Designing a minibinder against the 33 kDa chaperonin of Pseudomonadota

Target sequence: MTTPTELFAIRHADGKRRFLFENMDLRGEIVHLDQVITDVSAIHNYPSGVSRLLGEFMVAAVLLASTLKFRGSLTVQARSDRQVPLIMAECSSELTVRAIARGAEAATSDSFEDLLGGGQLVLTVTPERGKRYQGIVPLTGGSLASSLDSYFSQSEQLQTRLQLSSDGDRAAGLLLQQLPPQLETSVDNRQEHWDRACMLAATLSAEELIQLGDATLLHRLYHEEVIRLFDLEPVRFRCSCSQDRTLAALATIGESEIRDILSEQGAVTMDCEFCNQRYTFREADLRGLLGPDEDAAIH

Starting binder: LVALVPKDATQEEYDILFEIFLKIAEASDDDDDDDDDDESEELVGVYKKLLKKILKKKKNRNLKFFFFYI

Co-folded model of the target and the binder:
């Protein structure tokens, strides 16, 4: 519960900030989302438990997308046989975010297990150029953060740890990541540095992660360390749908069906589920998709 | 890949189309699935036929879509 001191609480601008431990081979990132959550919630009404999950998924997408070394996007997606059949968030390397949950309109629980238990987590990296890559793991540990931590612990990559929090209106996250040996080459000392950084991060409550300013948060956790905190990188809601991609998708139903719709309705309309953008195609708009006159009798 | 669904589909109609689309997406994954090409083409055919059948039942033949990944 917030207190009267919230009169001095700082609303965070949507974004991420990187930080670096000056004397250890560790880095981190902090993400706060506020307006992005509002923008996503304005598109579809979600039960409160689903809204909290969406906040966590969006923060996770932002944290993980910032680790990409190339232009592209990262999608964090889960499927389950529980109250949330599908939930996904996508973040581009330009820090644009979109998210959706499908089939969850009747969800009633705030429990991760009731919403997504027994499900699968799918991480998709889509480079601007090159092949898409996916990692698929079971959802474990009763949270998205635990599932992601488990996924990274099995990788050949350096260690990564996430903390995620969402109250349905705001969401925040902390990422810690081990860097290649440079300042410390002892395996045991490197592990001790990691374990201590994670143990201190674990003392941060969900409420503190959402509410504290970045410098205050880092001082609370790591005041004995020398930390460099970088500038805010803005994050915004933006759907990647477009008229061209929507037109290409329409081809799925085939020319005869498109012509039937045109004859009955005068236009074909398609709504993007991520952003509710409506696309209307009339015959003139569809000539490139529809072939020229068929010479054979059609009817 | 793009999931295309009639806007006025019932939840049951949506769920069926969505399940087929998920299977198509899984079958069209990566070069390592070369032996699955025939299955993917059959699934696309089933999806398209069902989509058209549902759409023709609707008074307003409008659509909705989202980009999907697997």
């Amino acid at each position: 519960m917030t207190t009267p001191t919230e009169l001095f609480a700082i609303r965070h601008a949507d974004g991420k900030r990187r930080f670096l431990f000056e004397n250890m081979d560790l880095r981190g990132e902090i993400v706060h989302l506020d307006q992005v959550i509002t923008d996503v919630s304005a598109i579809h009404n979600y039960p409160s438990g689903v809204s909290r999950l969406l906040g966590e998924f969006m923060v996770a997408a932002v944290l993980l997308a910032s680790t990409l070394k190339f232009r592209g996007s990262l999608t964090v997606q889960a499927r389950s046989d529980r109250q949330v059949p599908l939930i996904m968030a996508e973040c581009s390397s330009e820090l644009t975010v979109r998210a959706i949950a499908r089939g969850a309109e009747a969800a009633t629980s705030d429990s991760f297990e009731d919403l997504l238990g027994g499900g699968q987590l799918v991480l998709t990296v889509t480079p601007e150029r090159g092949k898409r890559y996916q990692g698929i793991v079971p959802l474990t540990g009763g949270s998205l953060a635990s599932s992601l931590d488990s996924y990274f612990s099995q990788s050949e990559q350096l260690q990564t740890r996430l903390q995620l929090s969402s109250d349905g209106d705001r969401a925040a996250g902390l990422l810690l990541q081990q860097l290649p040996p440079q300042l410390e080459t002892s395996v045991d000392n490197r592990q001790e540095h990691w374990d201590r950084a994670c143990m201190l991060a674990a003392t941060l409550s969900a409420e503190e992660l959402i509410q504290l300013g970045d410098a205050t948060l880092l001082h609370r956790l790591y005041h004995e360390e020398v930390i460099r905190l970088f500038d805010l990188e803005p994050v915004r809601f933006r759907c990647s749908c477009s008229q061209d991609r929507t037109l290409a998708a329409l081809a799925t139903i085939g020319e005869s069906e498109i012509r039937d719709i045109l004859s009955e309705q005068g236009a074909v309309t398609m709504d993007c589920e991520f952003c509710n953008q409506r696309y209307t195609f009339r015959e003139a708009d569809l000539r490139g998709l529809l072939g020229p006159d068929e010479d054979a009798a059609i009817h | 890949l793009v999931a295309l669904v009639p806007k006025d589909a019932t939840q049951e109609e949506y769920d069926i189309l969505f399940e087929i689309f998920l299977k198509i997406a899984e079958a069209s994954d990566d070069d390592d699935d070369d032996d699955d090409d025939d299955e993917s083409e059959e699934l696309v055919g089933v999806y398209k036929k069902l989509l058209k059948k549902i759409l023709k039942k609707k008074k307003n033949r409008n659509l909705k879509f989202f980009f999907f990944y697997i």

Every structure and every change in binding described here is computed, and none is measured.

1. The binder mutation K64Y is predicted to impair binding. K64, on the second strand, lies against target D271 and E273, near the like charge of R102. Tyrosine removes that repulsion but keeps only the D271 contact, and binder I70 loses its backbone hydrogen bond to target Q134. A bulky ring may suit this acidic spot poorly. The starting design remains the reference, the best so far.

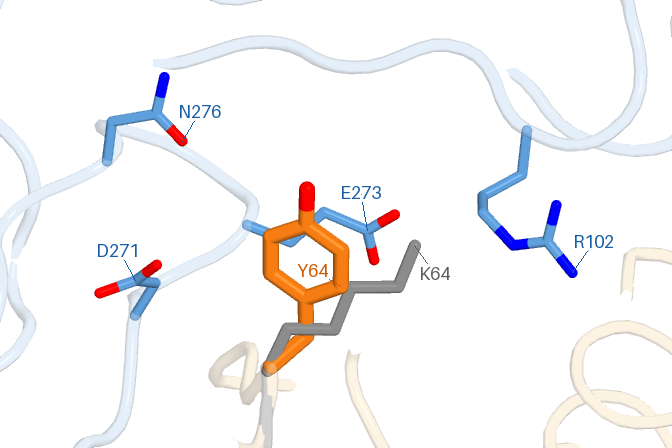
K64Y, with the old side chain in gray, the new one in orange, and target R102, D271 and E273 in blue. Dashes in these pictures mark polar contacts in a single prediction; the discussion ignores those that don't recur across predictions.

2. With E26R and R61H, computed binding goes down sharply, and the mutant cannot be placed reliably on the target. Binder E26, on the first helix, has no stable contact to lose. The loop residue R61, however, forms salt bridges with target E257 and E264 and rests on I261. Shorter and mostly uncharged, histidine probably cannot replace it, although E26R may contribute. Neither mutation is kept.

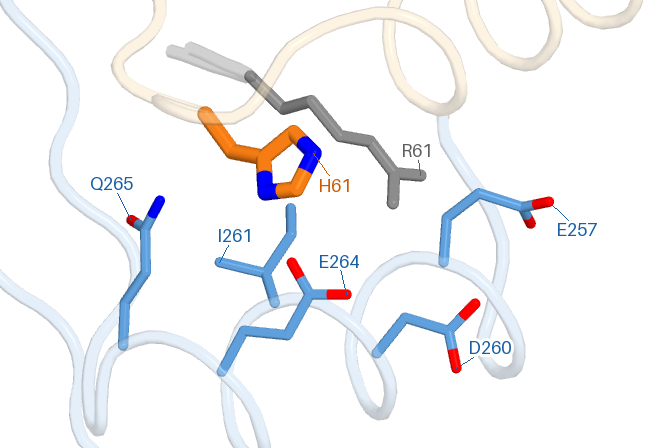
R61H beside target E257, I261, E264 and Q265.

3. L51D with I70Y makes the design far less likely to bind, by the model, again leaving its placement uncertain. In the reference, L51 on the second helix meets target I253, while terminal I70 bonds through its backbone to target Q134. Putting a carboxylate into a hydrophobic contact is a plausible cause, but the tyrosine's share is unknown. The pair is dropped.

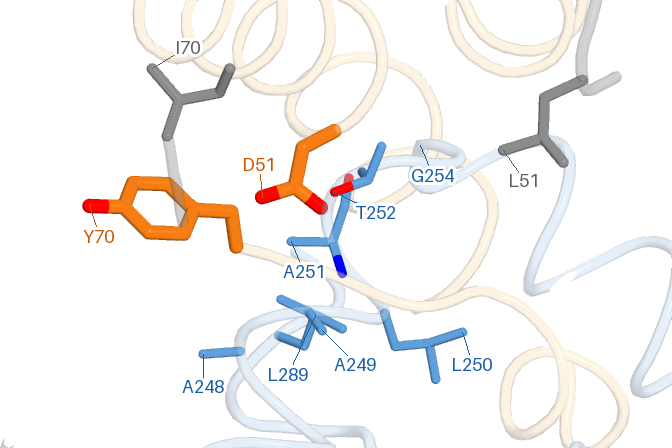
L51D and I70Y laid onto the reference pose, with target A249, L250 and T252.

4. K7R leaves predicted binding about the same. This binder loop position gives up its salt bridge to target D271 and stays near the positive R278. Elsewhere, binder Y14 gains a hydrogen bond to target E273, and binder I70 loses its bond to Q134. The salt bridge thus seems dispensable or easily compensated. The reference retains lysine.

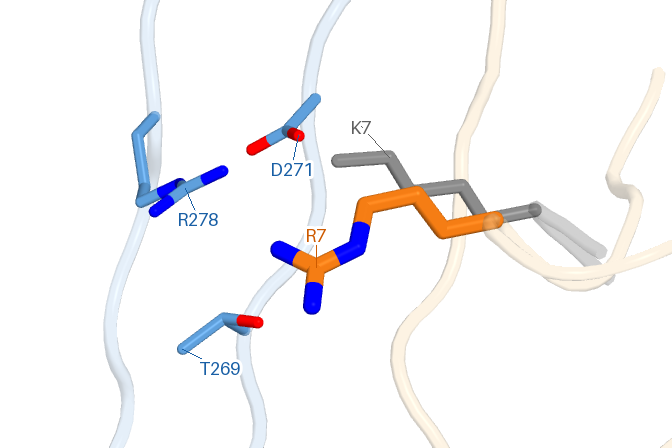
K7R near target T269, D271 and R278.

5. K7E and R61S together are predicted to impair binding severely, and no trustworthy complex emerges. Glutamate would face target D271 with a like charge, while serine cannot reproduce the arginine's salt bridges to target E257 and E264. The parallel with step 2 suggests that binder R61 matters, though neither step isolates it. The reference stands.

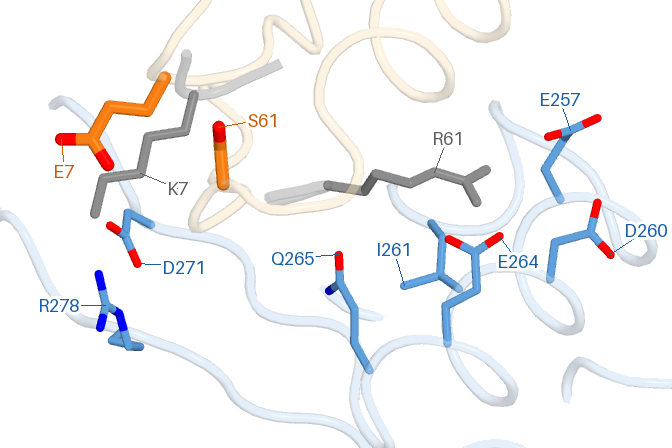
K7E and R61S overlaid on the reference pose, with target E257, E264, D271 and R278.

6. After F67M, computed binding is essentially unchanged. Binder F67, on the second strand, leans on target R245; methionine does so too and also reaches C241. Meanwhile the binder's tail loses contacts with target T75, Q77 and Q134. A flexible hydrophobic side chain apparently can stand in for the ring, but it is not adopted.

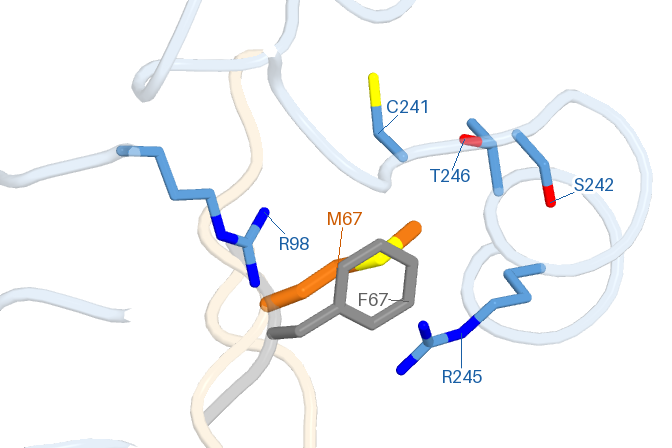
F67M with target C241, R245 and T246.

7. K64G with F67Y has little net effect on predicted binding. Glycine only grazes target D271 and E273, while tyrosine adds a hydrogen bond to the backbone of target R245 and a contact with F274. Binder K7 gains a salt bridge to target E273, and binder R61 loses its bridge to E257. Gains may offset losses, or the lysine may be dispensable, which would point to bulk as the problem in step 1. Neither mutation goes forward.

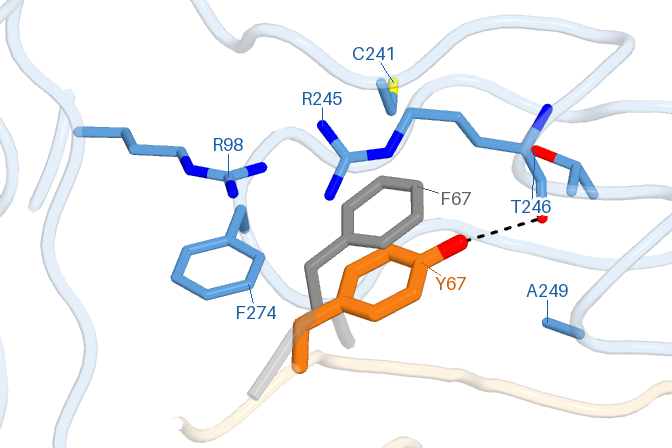
F67Y among target C241, R245 and F274.

8. A25L and S28V, both on the binder's first helix, are predicted to improve binding. Neither original residue touches the target steadily. The longer leucine now reaches target R79, whose side chain offers a nonpolar stretch below its charge, while valine still has no lasting partner. Binder N62 also gains a hydrogen bond to the backbone of target T269. Leucine makes the visible new contact, but the credit belongs to the pair, and this design becomes the reference.

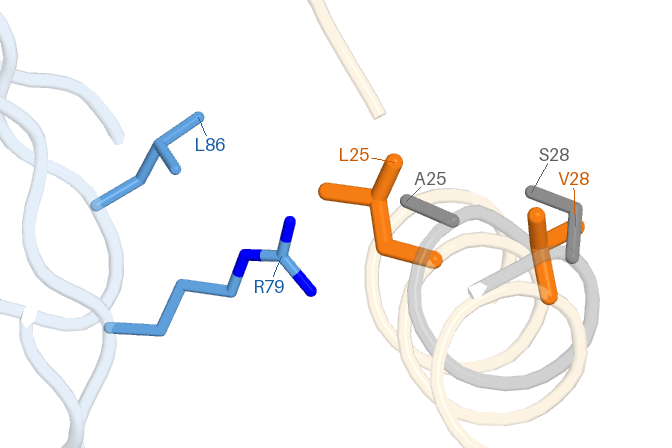
A25L and S28V with target R79 and L86, the old binder laid onto the new pose.

9. With L22F and K52N, computed binding goes down. Binder L22, on the first helix, only brushes target P85, whereas phenylalanine engages R79, P85 and L86. On the second helix, asparagine keeps the lysine's contact with target E257 and bonds to the I253 backbone. However, binder R61 and N62 lose hydrogen bonds to target D260 and Q265. Those losses may outweigh the added packing, though the contacts do not settle it. Both mutations are discarded.

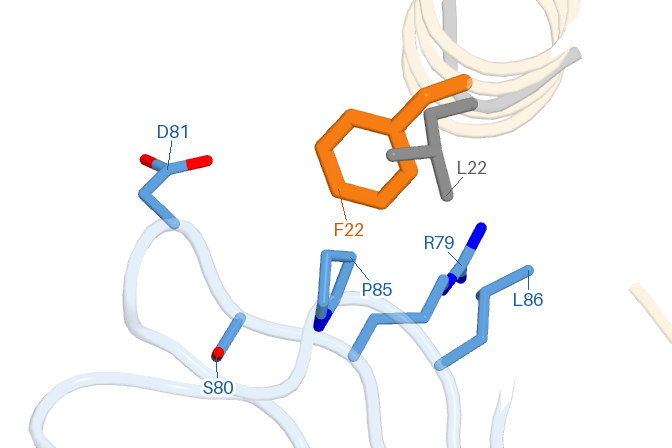
L22F beside target R79, P85 and L86.

10. L25F makes the design less likely to bind, by the model. The ring fails to hold the leucine's contact with target R79, and the salt bridge from binder D29 to that arginine disappears. Binder F18 also leaves target P85 and G103. Position 25 seems sensitive to shape, with alanine too short and phenylalanine too bulky or rigid. Leucine stays.

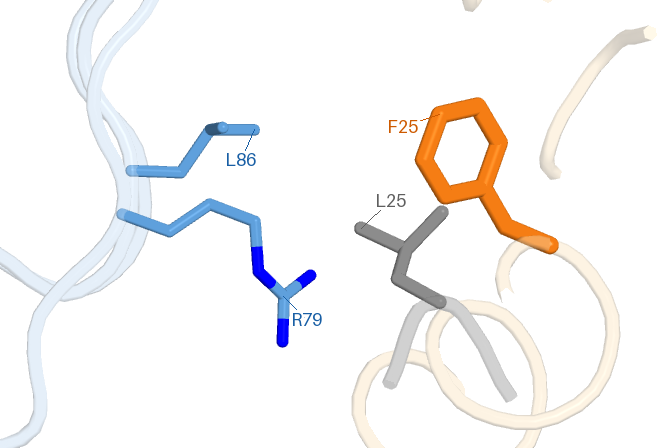
L25F with target R79 and L86.

11. F65L combined with F68Y is predicted to impair binding greatly. Binder F65, in the middle of the second strand, nestles among target C241, T246, M270, D271, C272 and Y279. Leucine preserves the backbone hydrogen bonds to target D271 and E273, but its packing shrinks to T246 and M270. In the binder's tail, Y68 retains the phenylalanine's contacts with target Q77, L86 and M88 and adds a hydrogen bond to Q77. An underfilled pocket at position 65 is the likelier explanation. The reference is unchanged.

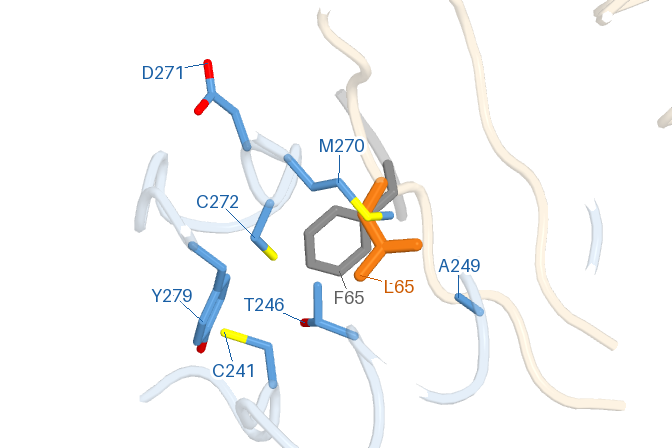
F65L among target C241, T246, M270, C272 and Y279.

12. L4I with F68Y leaves computed binding roughly level. On the binder's first strand, position 4 shifts from target A249 to I253 and M270. Y68 keeps target Q77 and L86 while exchanging M88 for R79. Since tyrosine is tolerated here, the large drop in step 11 probably comes mainly from F65L. Neither mutation is retained.

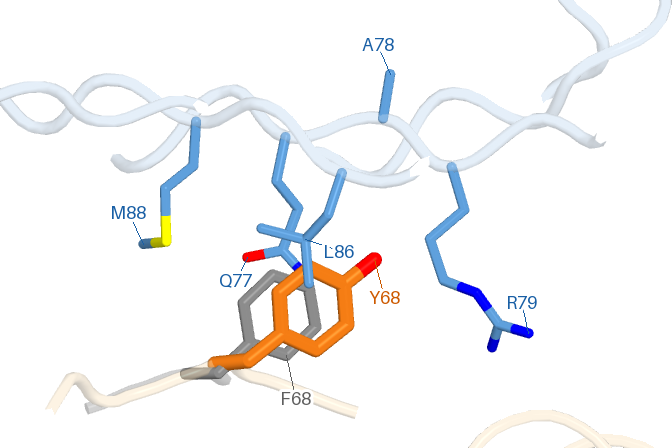
F68Y near target Q77, R79, L86 and M88.

13. I70N is predicted to improve binding. The terminal isoleucine of the reference makes only glancing contact with target R132 and Q134. Asparagine instead forms hydrogen bonds with target E90, S240 and R245, and binder D29 picks up Q134. An amide can both donate and accept hydrogen bonds, which likely suits this polar patch better than a hydrocarbon does. N70 joins the reference.

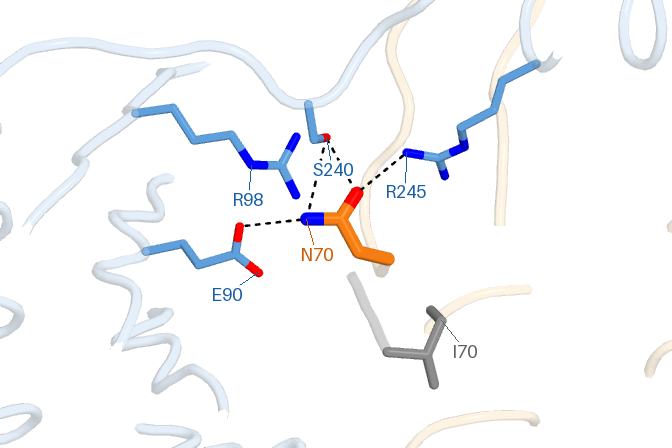
I70N with target E90, S240 and R245, the old binder superposed on the new pose.

14. With A3F and F18L, computed binding goes up. Position 3, on the binder's first strand, goes from no stable contact to a light touch on target E273. On the first helix, F18 contacts target P85, L86, R102 and G103, whereas leucine keeps only R102. Binder Y14 now rests against target E273 and hydrogen bonds to it, although binder D15 approaches the like charge of E105. The helix may settle more favorably, but the contacts do not clearly explain the gain or assign it to either mutation. Both enter the reference.

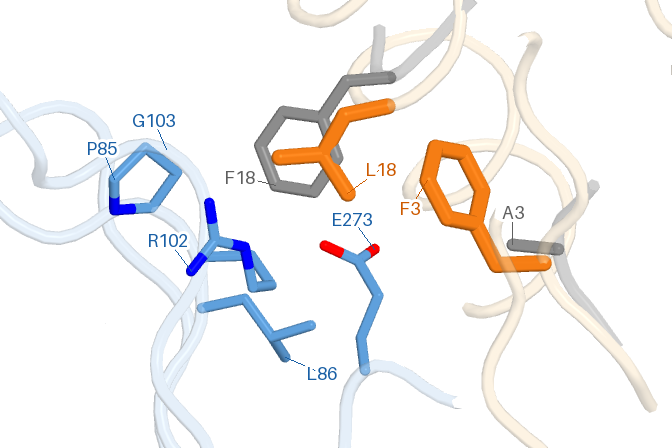
A3F and F18L with target P85, L86, R102 and E273.

15. K48E makes no appreciable difference to predicted binding. Binder K48, on the second helix, only skims target T252, and glutamate has no steady contact; binder L4 also slips off target A249. This position appears too peripheral for a charge reversal to matter, and the reference keeps lysine.

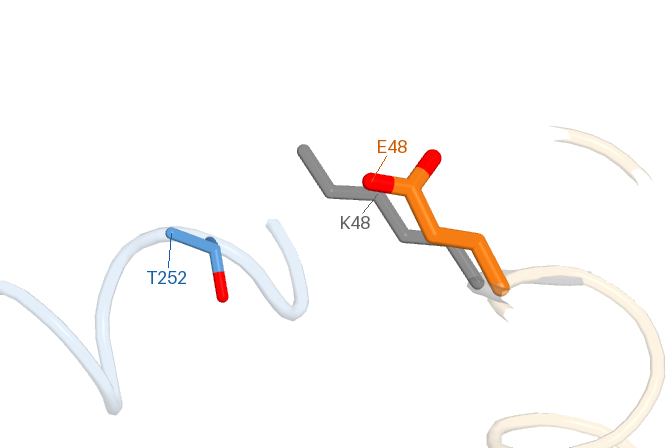
K48E near target T252.

The best design carries A3F, F18L, A25L, S28V and I70N. It is predicted to bind far better than the start, with a confidently modelled interface.

Final binder: LVFLVPKDATQEEYDILLEIFLKILEAVDDDDDDDDDDESEELVGVYKKLLKKILKKKKNRNLKFFFFYN

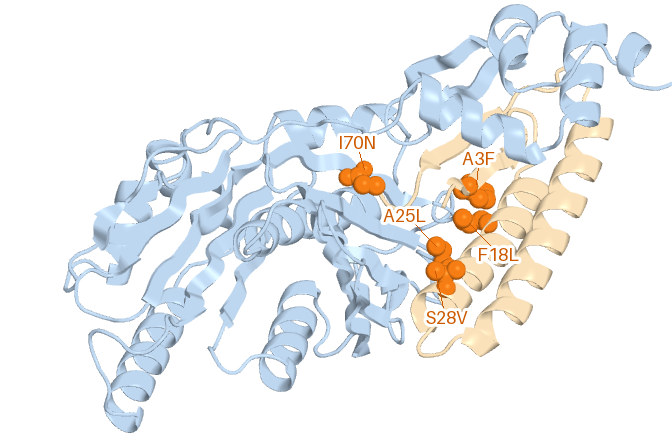
The final complex, with the target in pale blue, the binder in pale orange and the mutated side chains as orange spheres.

The predictions favor a binder whose second strand pairs with the target's, through backbone hydrogen bonds from binder L63 and F65 to target T269, D271 and E273. Position 65 appears to need a large aromatic ring for the pocket around target M270, C272 and Y279. Binder F66 and F68 cover target L86, and there is some latitude nearby, with methionine or tyrosine tolerated at 67 and tyrosine at 68.

Around that strand, the predictions favor arginine at binder position 61 facing target E264, asparagine at 70 for target E90 and S240, and leucine at 25 beside the salt bridge from binder D29 to target R79. Designs with leucine at 18, 22 and 25 fare better in the model than those with phenylalanine, although only 25 is tested alone. The predictions argue against tyrosine at 64 and, on the evidence of paired mutations, against shrinking F65, replacing R61 with a shorter neutral residue or putting an acid in place of binder L51.